# Supplementary Note: Binder Changes Against a DUF3489 Domain from Rhodobacterales

## The target and its site

The target was a DUF3489 domain-containing protein from Rhodobacterales, an order of bacteria; the sequence used may be one domain of a larger protein. The binder was a minibinder, a small designed protein, of 94 residues. Everything said here about structure and binding, outcomes included, was computed rather than measured.

Target sequence: MSDKPKTETQTSKAKTSMKSRRVSRSEQLRKLLRRKSGATCAELQEKFGWQPHTARAAISGLRKAGECIERSAGEGGTVYRITERPANA

Starting binder sequence: SRMRLLREFKRVLRKAKRELERIIKASPPKYAGYFQMDIYVIDEYLLDPESVDPSIFDFLKLIRRWVYRYAPKRFRKTMREILKELVSLAKQLN

Backbone model:
């Protein structure tokens, strides 16, 4: 078995009661994308040790969880940023 | 033209997505996560096909590898043909 699948979550029980409530990978991702600067896939790859397709899958997962994610052009490629849903005009 | 290539790329991406959905239905649940992740990546390309870059080729190789290793054998030929088409289109777009 390749090592990649082993990075899936430890048992949910492992998060019980220890003080070190680590910020989840999903929450870390949201924090990065909520910045005014957003993040590129390359930045996500560097921050989390992800391959490019993993970064794209993570962004897609946030969209499916309900986040509005804007794309814009930047020097290092497409910049992704979590935005509020467009206000009704 | 580039518009035609992008339309064809999206068409074949949707074909790949449908085949992966068929594979998920035909596979033990323990393997569904691998194929679901591939669908998530495809969905991101479908939203912005202009974002295609050379990293797509490693992704397509991973799909081929996972299908060969974990999907029922009957899906291998069809998926290989779809992936070959995606490689060809991605080369023209990059």
């Amino acid at each position: 078995m390749s090592d990649k699948p082993k990075t899936e979550t430890q048992t949910s029980k492992a998060k019980t009661s220890m003080k070190s409530r680590r910020v989840s990978r999903s929450e870390q991702l949201r924090k990065l994308l909520r910045r005014k600067s957003g993040a590129t896939c390359a930045e996500l790859q560097e921050k989390f040790g992800w391959q490019p397709h993993t970064a794209r899958a993570a962004i897609s997962g946030l969209r499916k969880a309900g986040e509005c994610i804007e794309r814009s052009a930047g020097e290092g490629g497409t910049v992704y940023r979590i935005t509020e849903r467009p206000a009704n005009a | 033209s580039r518009m035609r290539l992008l339309r064809e790329f999206k068409r074949v991406l949707r074909k790949a997505k449908r085949e992966l959905e068929r594979i998920i239905k035909a596979s033990p649940p323990k393997y569904a996560g691998y194929f679901q992740m591939d669908i998530y990546v495809i969905d991101e390309y479908l939203l912005d096909p202009e974002s295609v870059d050379p990293s797509i080729f490693d992704f397509l190789k991973l799909i081929r590898r996972w299908v060969y290793r974990y999907a029922p054998k009957r899906f291998r030929k069809t998926m290989r043909e779809i992936l070959k088409e995606l490689v060809s289109l991605a080369k023209q777009l990059n």

Most of the target site lay on helices, from Pro52 to Lys64. This stretch mixed small or nonpolar residues (Pro52, Ala57, Ile59) with polar ones (His53, Thr54, Ser60) and basic ones (Arg56, Arg63, Lys64). Strand residues Ile69, Arg71 and Tyr80 completed it, with Arg71 adding another positive charge.

The binder met this surface with its second helix, the loop after it, and its third helix. In the starting model, binder Val41 packed against target His53, Arg56 and Ala57. Binder Asp43, Glu44, Asp48 and Asp53 formed salt bridges with target Lys64, Arg63, Arg71 and Arg56, respectively. On the third helix, binder Ser55 rested against Pro52, while binder Phe59 and Leu62 lay against His53.

## Helix 2 and the loop that follows it

The first trial made the change S51D in the loop. Binder Ser51 had hydrogen-bonded to target Arg56 through both its backbone and its side chain. Next to the best design so far, here the starting design, the S51D variant was predicted to bind the target worse, and it was set aside. The model gave no reliable placement for Asp51. A negative charge near an arginine might have been expected to help, so the contacts do not explain the result; the larger side chain may have disturbed a close fit.

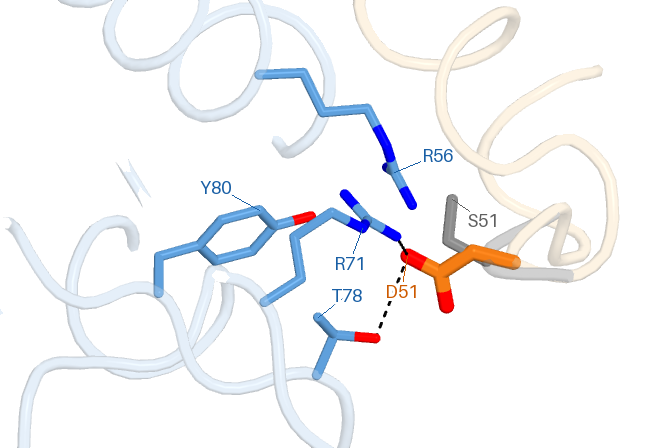
Close-up of S51D, with the old side chain in gray, the new one in orange and target residues including Arg56 and Arg71 in blue. These views use one predicted model apiece and draw its polar contacts as dashes; the discussion ignores those that don't recur across predictions.

The second trial combined Y40L and L47P, both on helix 2. Binder Tyr40 had packed on target Ala57, Ser60, Gly61 and Lys64, with a backbone hydrogen bond to Ser60. Binder Leu47 had packed on Arg63, with a backbone hydrogen bond to Arg71. The bottom line on the pair was poorer predicted binding, and the starting design remained the best so far. Neither new residue could be placed with confidence. Proline generally fits poorly within a helix, which makes L47P a plausible culprit, but the trial could not separate the two changes.

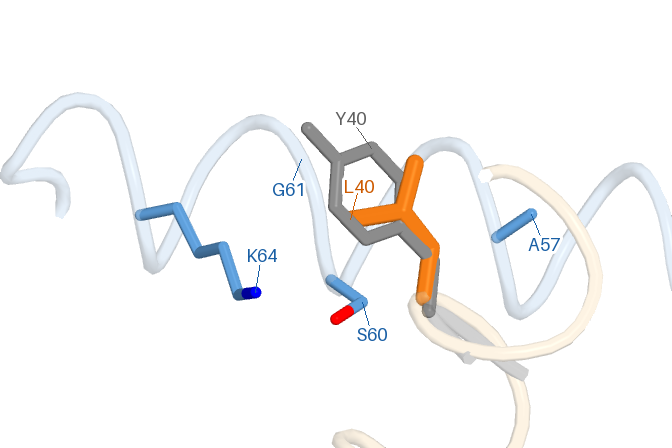
Close-up of Y40L, with target residues Ala57, Ser60, Gly61 and Lys64.

The third trial was V41L, in the middle of helix 2, where Val41 touched target His53, Arg56 and Ala57. Logged against the best design so far, V41L was predicted to be far worse, and it was not kept. The pose of Leu41 was too uncertain to yield contacts. Leucine is as nonpolar as valine but larger, so crowding is a reasonable inference.

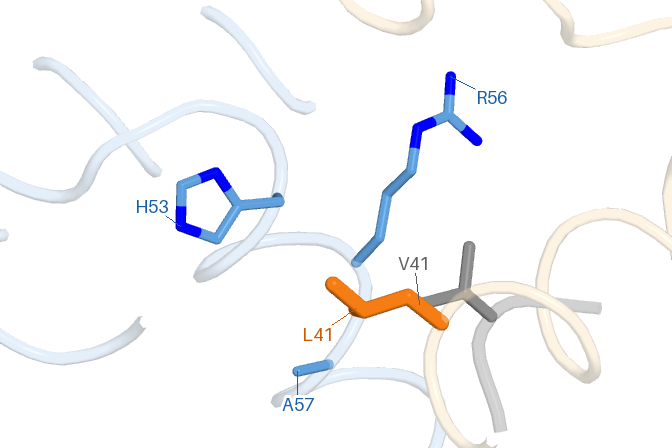
Close-up of V41L, with target residues His53, Arg56 and Ala57.

The fourth trial was M37F, near the start of the contacting part of helix 2. Met37 had packed on target Ala57. Adopting M37F was predicted to leave the target held more weakly, so methionine stayed. No dependable contacts were modelled for Phe37. The bulk and stiffness of the aromatic ring may have suited this spot poorly, though the contacts do not show it.

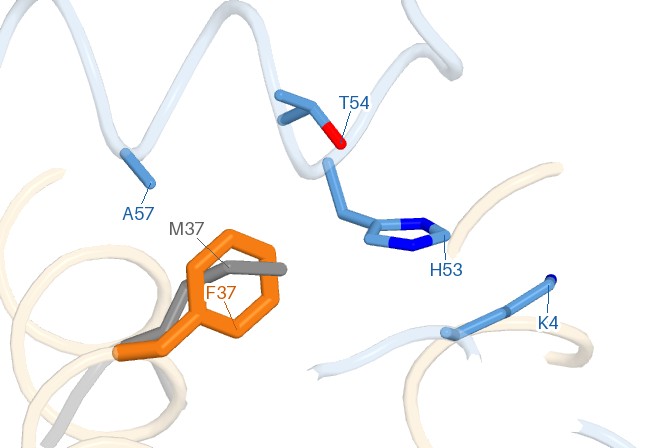
Close-up of M37F, with target residues Thr54 and Ala57 among those drawn.

The fifth trial was D48R, in the loop after helix 2. Asp48 had packed on target Arg71 and paired with it in a salt bridge. Next to the best design so far, the D48R variant was predicted to bind the target far worse, and aspartate was retained. Arg48 had no trustworthy position. The likely reason is charge: the change set one arginine near another, where like charges repel.

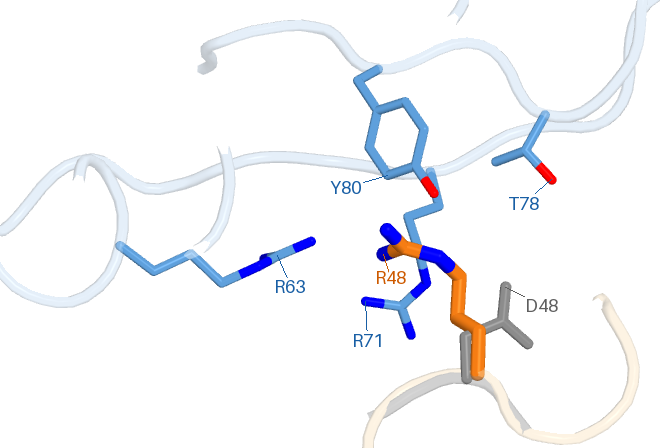
Close-up of D48R, the variant laid onto the earlier design's pose, with target residues including Arg63 and Arg71.

## From helix 3 back to Arg56 and Arg71

The sixth trial was L62T, on helix 3, where Leu62 had packed on target His53. The bottom line on L62T was poorer predicted binding, and the best design so far did not change. The model was unsure where Thr62 sat. Threonine is smaller and more polar than leucine, so lost nonpolar contact is a likely cause.

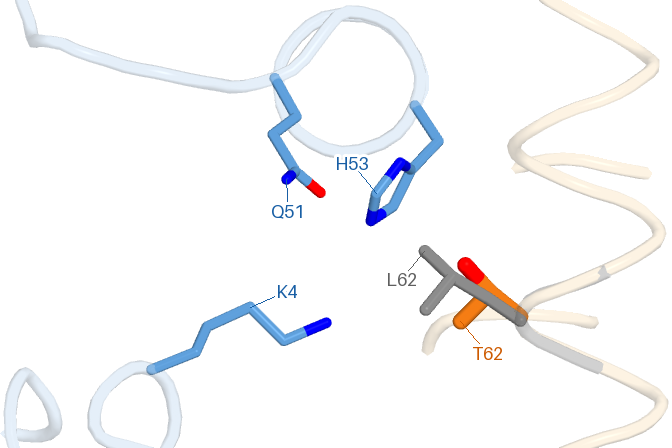
Close-up of L62T, the variant laid onto the earlier design's pose, with target residue His53 among those drawn.

The seventh trial returned to helix 2 with V41Y, again replacing the valine that touched His53, Arg56 and Ala57 on the target. Logged against the best design so far, V41Y was predicted to be far worse, and Val41 remained. Tyr41 could not be placed reliably. Tyrosine is much larger than valine, which is consistent with limited room here.

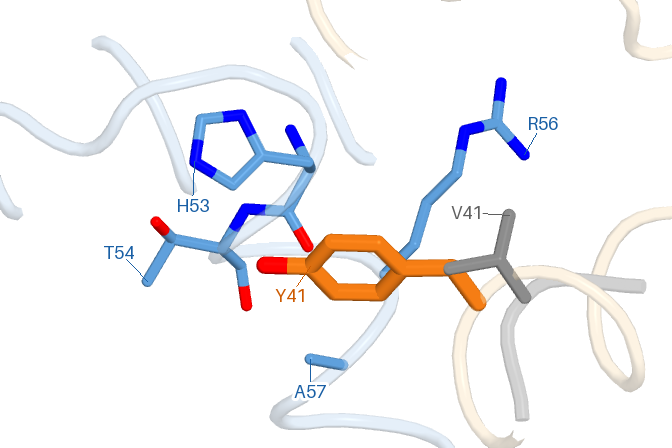
Close-up of V41Y, with target residues His53, Thr54, Arg56 and Ala57.

The eighth trial was Y45R, also on helix 2. Tyr45 had packed on target Arg56 and hydrogen-bonded to it. With Y45R adopted, the target was predicted to be held far more weakly, so the change was dropped. No contacts could be assigned to Arg45. Swapping an aromatic partner for a second positive charge beside Arg56 probably introduced repulsion.

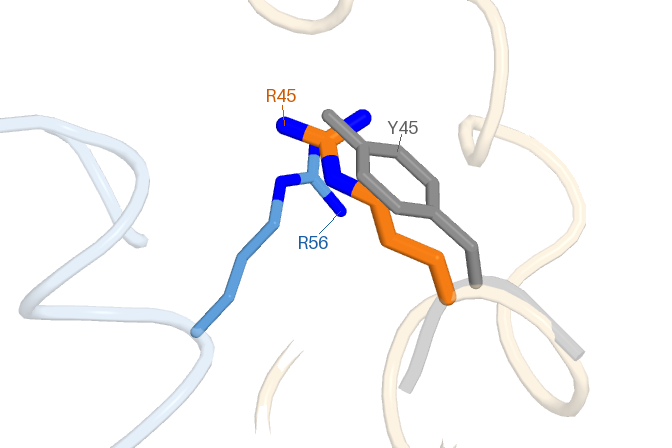
Close-up of Y45R, the variant laid onto the earlier design's pose, with target residue Arg56.

The ninth trial was D48Y, at the loop position where Asp48 packed on target Arg71 and formed a salt bridge with it. Next to the best design so far, the D48Y variant was predicted to bind the target better, and it became the new best. Tyr48 still packed on Arg71 but had no salt bridge, and the backbone hydrogen bond from binder Leu47 to Arg71 was also gone. The gain therefore came despite lost polar contacts; a broad aromatic ring lying against the arginine may have compensated.

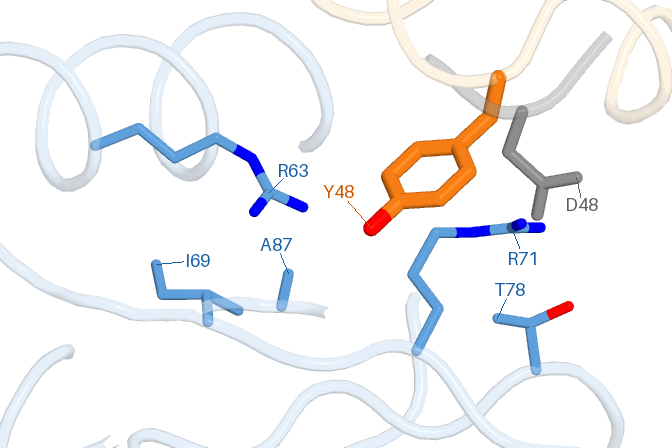
Close-up of D48Y, with target residues Arg63, Ile69 and Arg71 among those drawn.

## The Pro52, His53 and Ala57 end

The tenth trial, built on the design carrying Tyr48, combined S55K and F59L on helix 3. Ser55 had packed on target Pro52, and Phe59 on target His53. The bottom line on the pair was much poorer predicted binding, and neither change was kept. Both new side chains lacked a confident placement. Lysine brought length and positive charge, while leucine removed an aromatic ring; either could have done the harm, and the trial did not show which.

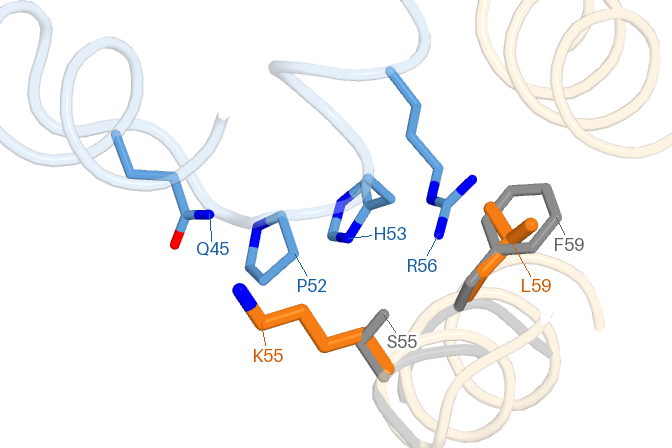
Close-up of S55K and F59L, the variant laid onto the earlier design's pose, with target residues including Pro52 and His53.

The eleventh trial combined V41M on helix 2 with S51N in the loop. Val41 touched target His53, Arg56 and Ala57, and Ser51 hydrogen-bonded to Arg56 through backbone and side chain. Logged against the best design so far, the double change was predicted to be far worse, and it was rejected. The model settled on no clear position for Met41 or Asn51. Both replacements are larger than the residues they displaced, so crowding at either site is possible, but the blame cannot be divided.

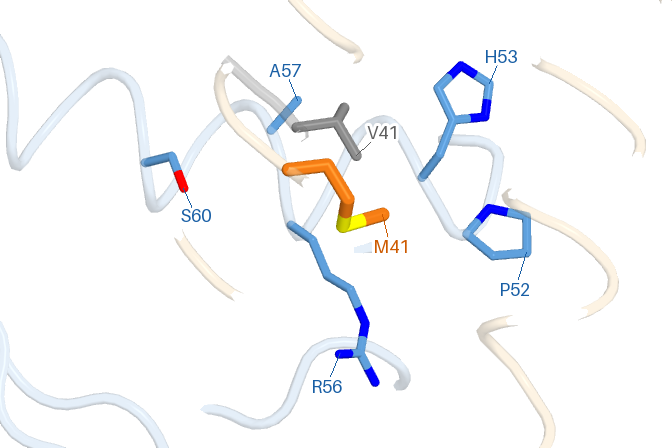
Close-up of V41M, with target residues including His53, Arg56 and Ala57.

The twelfth trial combined M37E on helix 2 with W66R on helix 3. Met37 had packed on target Ala57, whereas Trp66 had made no steady contact with the target. With both changes adopted, the target was predicted to be held more tightly, and the pair was carried forward. Glu37 made only slight contact with Thr54 and Ala57, and Arg66 made no steady contact. These contacts do not explain the gain, and it cannot be credited to either change alone.

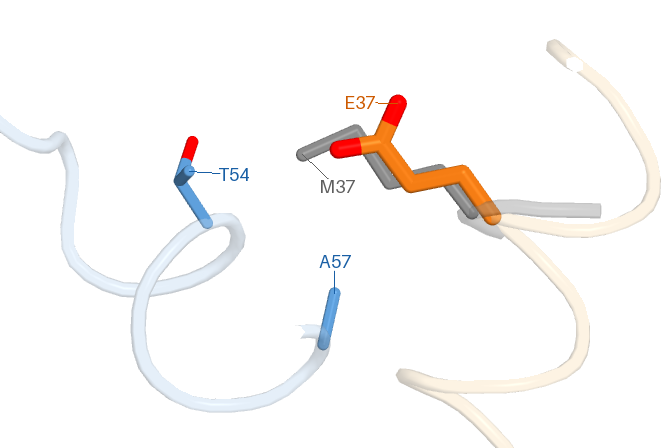
Close-up of M37E, with target residues Thr54 and Ala57.

## The basic stretch from Arg56 to Arg71

The thirteenth trial was Y40F, on helix 2. Tyr40 packed on target Ala57, Ser60, Gly61 and Lys64, and its backbone hydrogen-bonded to Ser60. Next to the best design so far, the Y40F variant was predicted to bind the target about equally well, so tyrosine stayed in place. Phe40 kept the packing on Ala57, Gly61 and Lys64 as well as the backbone hydrogen bond, but lost the packing on Ser60. Elsewhere, binder Asp43 packed on Lys64 and binder Glu50 gained a salt bridge with Arg71. The hydroxyl that separates tyrosine from phenylalanine apparently mattered little.

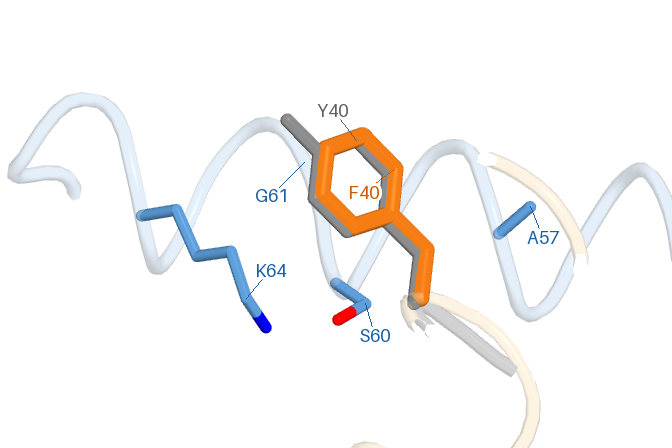
Close-up of Y40F, with target residues Ala57, Ser60, Gly61 and Lys64.

The fourteenth trial was Y48E, in the loop, where Tyr48 packed on target Arg71. The bottom line on Y48E was much poorer predicted binding, and Tyr48 was kept. Glu48 had no well-defined pose. A negative charge opposite an arginine was evidently not enough in the model; loss of the aromatic ring is the likelier cause, though the contacts do not account for so large a drop.

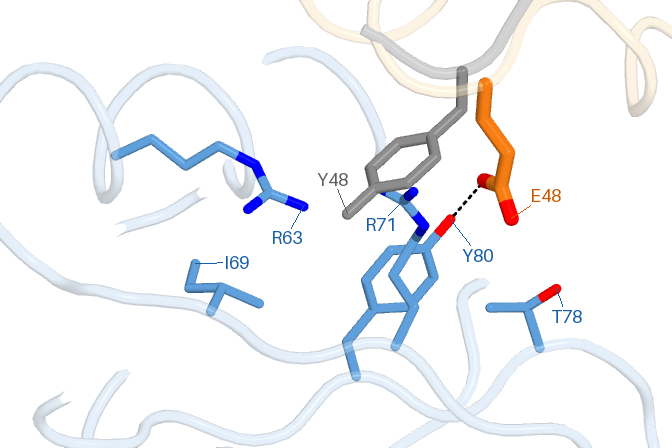
Close-up of Y48E, with target residues including Ile69 and Arg71.

The fifteenth trial was Y40R, replacing the tyrosine that packed on Ala57, Ser60, Gly61 and Lys64. Logged against the best design so far, Y40R was predicted to be far worse, and it went no further. Arg40 could not be positioned with confidence. Repulsion between its positive charge and that of target Lys64 is the probable reason.

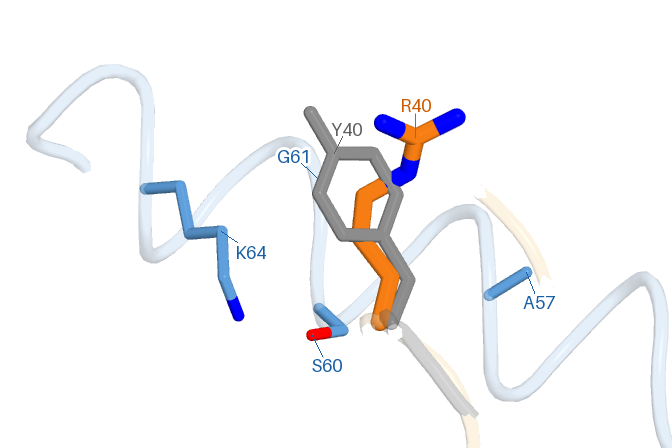
Close-up of Y40R, the variant laid onto the earlier design's pose, with target residues including Ser60 and Lys64.

The sixteenth trial was E44Q, on helix 2. Glu44 packed on target Arg56 and Ile59 and formed a salt bridge with Arg63. With E44Q adopted, the target was predicted to be held far more weakly, so glutamate was retained. The position of Gln44 was unclear. Glutamine is close to glutamate in size but carries no charge, which points to the lost salt bridge.

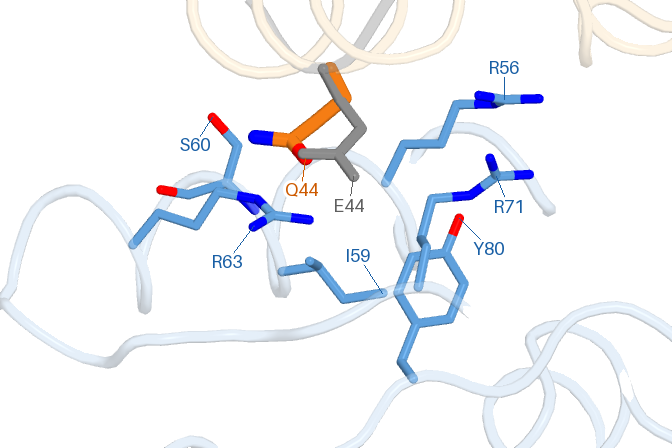
Close-up of E44Q, the variant laid onto the earlier design's pose, with target residues including Arg56, Ile59 and Arg63.

The seventeenth trial combined Y45H and L47F, both on helix 2. Tyr45 packed on target Arg56 and hydrogen-bonded to it, while Leu47 packed on Arg63. Next to the best design so far, the double variant was predicted to bind the target far worse, and both original residues stayed. Neither replacement was modelled with a firm pose. Histidine offers a smaller ring than tyrosine, and phenylalanine is bulkier than leucine, but the effects of the two changes remain tangled.

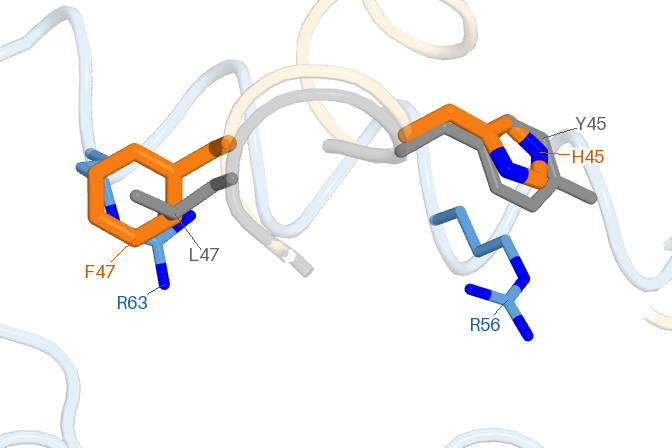
Close-up of L47F and Y45H, with target residues Arg56 and Arg63.

The eighteenth trial was Y40D, at the position where Tyr40 packed on Ala57, Ser60, Gly61 and Lys64 and its backbone hydrogen-bonded to Ser60. The bottom line on Y40D was improved predicted binding, and it became the new best. Asp40 kept the packing on Ala57 and the backbone hydrogen bond, gave up the packing on Ser60 and Gly61, and formed a salt bridge with Lys64. Binder Asp43 also packed on Lys64. The new pairing of opposite charges is the likeliest source of the gain.

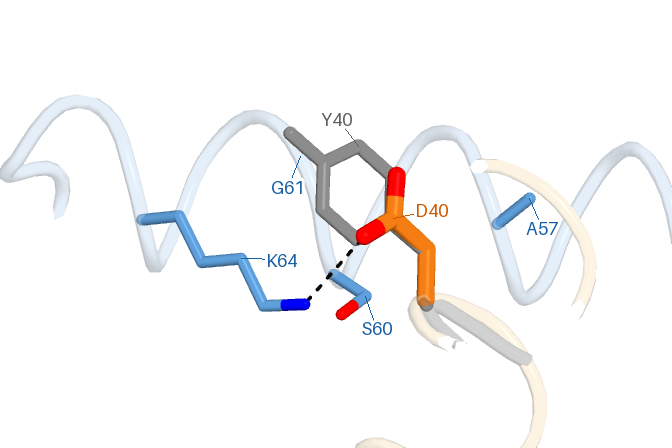
Close-up of Y40D, with target residues Ala57, Ser60, Gly61 and Lys64.

The nineteenth trial combined Y34F and E44K on helix 2. Tyr34 made no steady contact with the target, whereas Glu44 packed on Arg56 and Ile59 and held a salt bridge with Arg63. Logged against the best design so far, the pair was predicted to be far worse, and it was discarded. Neither Phe34 nor Lys44 had a dependable placement. Reversing the charge at position 44, beside target arginines, is the more likely cause, although Y34F was not tested alone.

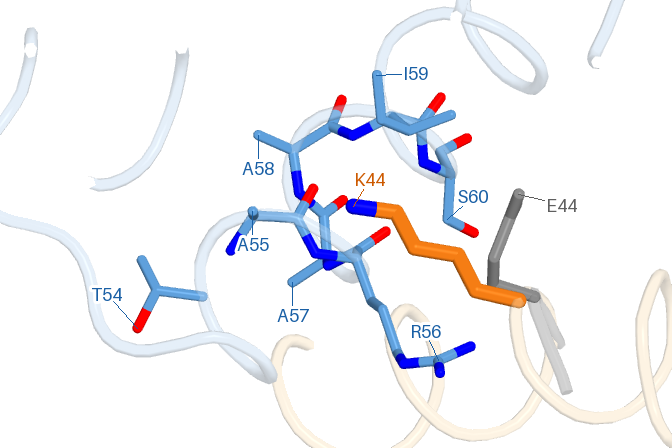
Close-up of E44K, the variant laid onto the earlier design's pose, with target residues including Arg56 and Ile59.

## The complete interface

The best design overall was the one reached with Y40D, which also carried M37E, D48Y and W66R. It was predicted to bind far better than the starting design.

Final binder sequence: SRMRLLREFKRVLRKAKRELERIIKASPPKYAGYFQEDIDVIDEYLLYPESVDPSIFDFLKLIRRRVYRYAPKRFRKTMREILKELVSLAKQLN

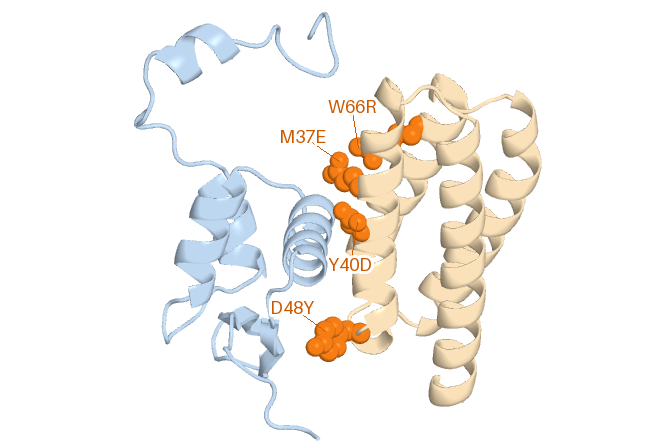
The whole final complex, with the target in pale blue, the binder in pale orange and the side chains that differ from the start shown as orange spheres.

## What this target wants from a binder

The predictions favored acidic side chains facing the basic part of the target helix. Glu44 was the clearest case: removing its charge was predicted to be very costly, and reversing it, alongside Y34F, was as well. At position 40, aspartate facing Lys64 was favored over tyrosine, phenylalanine was about equal to tyrosine, and arginine was strongly disfavored. Asp43 and Asp53 paired with Lys64 and Arg56 in the final model, but neither was varied, so their importance is only inferred.

Charge was not the whole answer. At position 48, tyrosine against Arg71 was favored over aspartate and, by a wide margin, over glutamate; arginine did badly there too. At position 45, tyrosine against Arg56 was favored over arginine, and histidine also fared badly, though only together with L47F.

Position 41 called for a compact nonpolar residue. Valine was favored over leucine and tyrosine, and over methionine in a combined trial. Serine at position 51 was favored over aspartate, and over asparagine in that same combined trial. Leu47, Ser55 and Phe59 are best left alone until their changes are tested singly. Leu62 was favored over threonine when tested, although its contact with His53 was absent from the final interface.

The predictions thus advise against new positive charges near Arg56, Arg63, Lys64 and Arg71, and against larger side chains at position 41. The benefit of M37E with W66R should be treated as belonging to the pair, with its cause unresolved.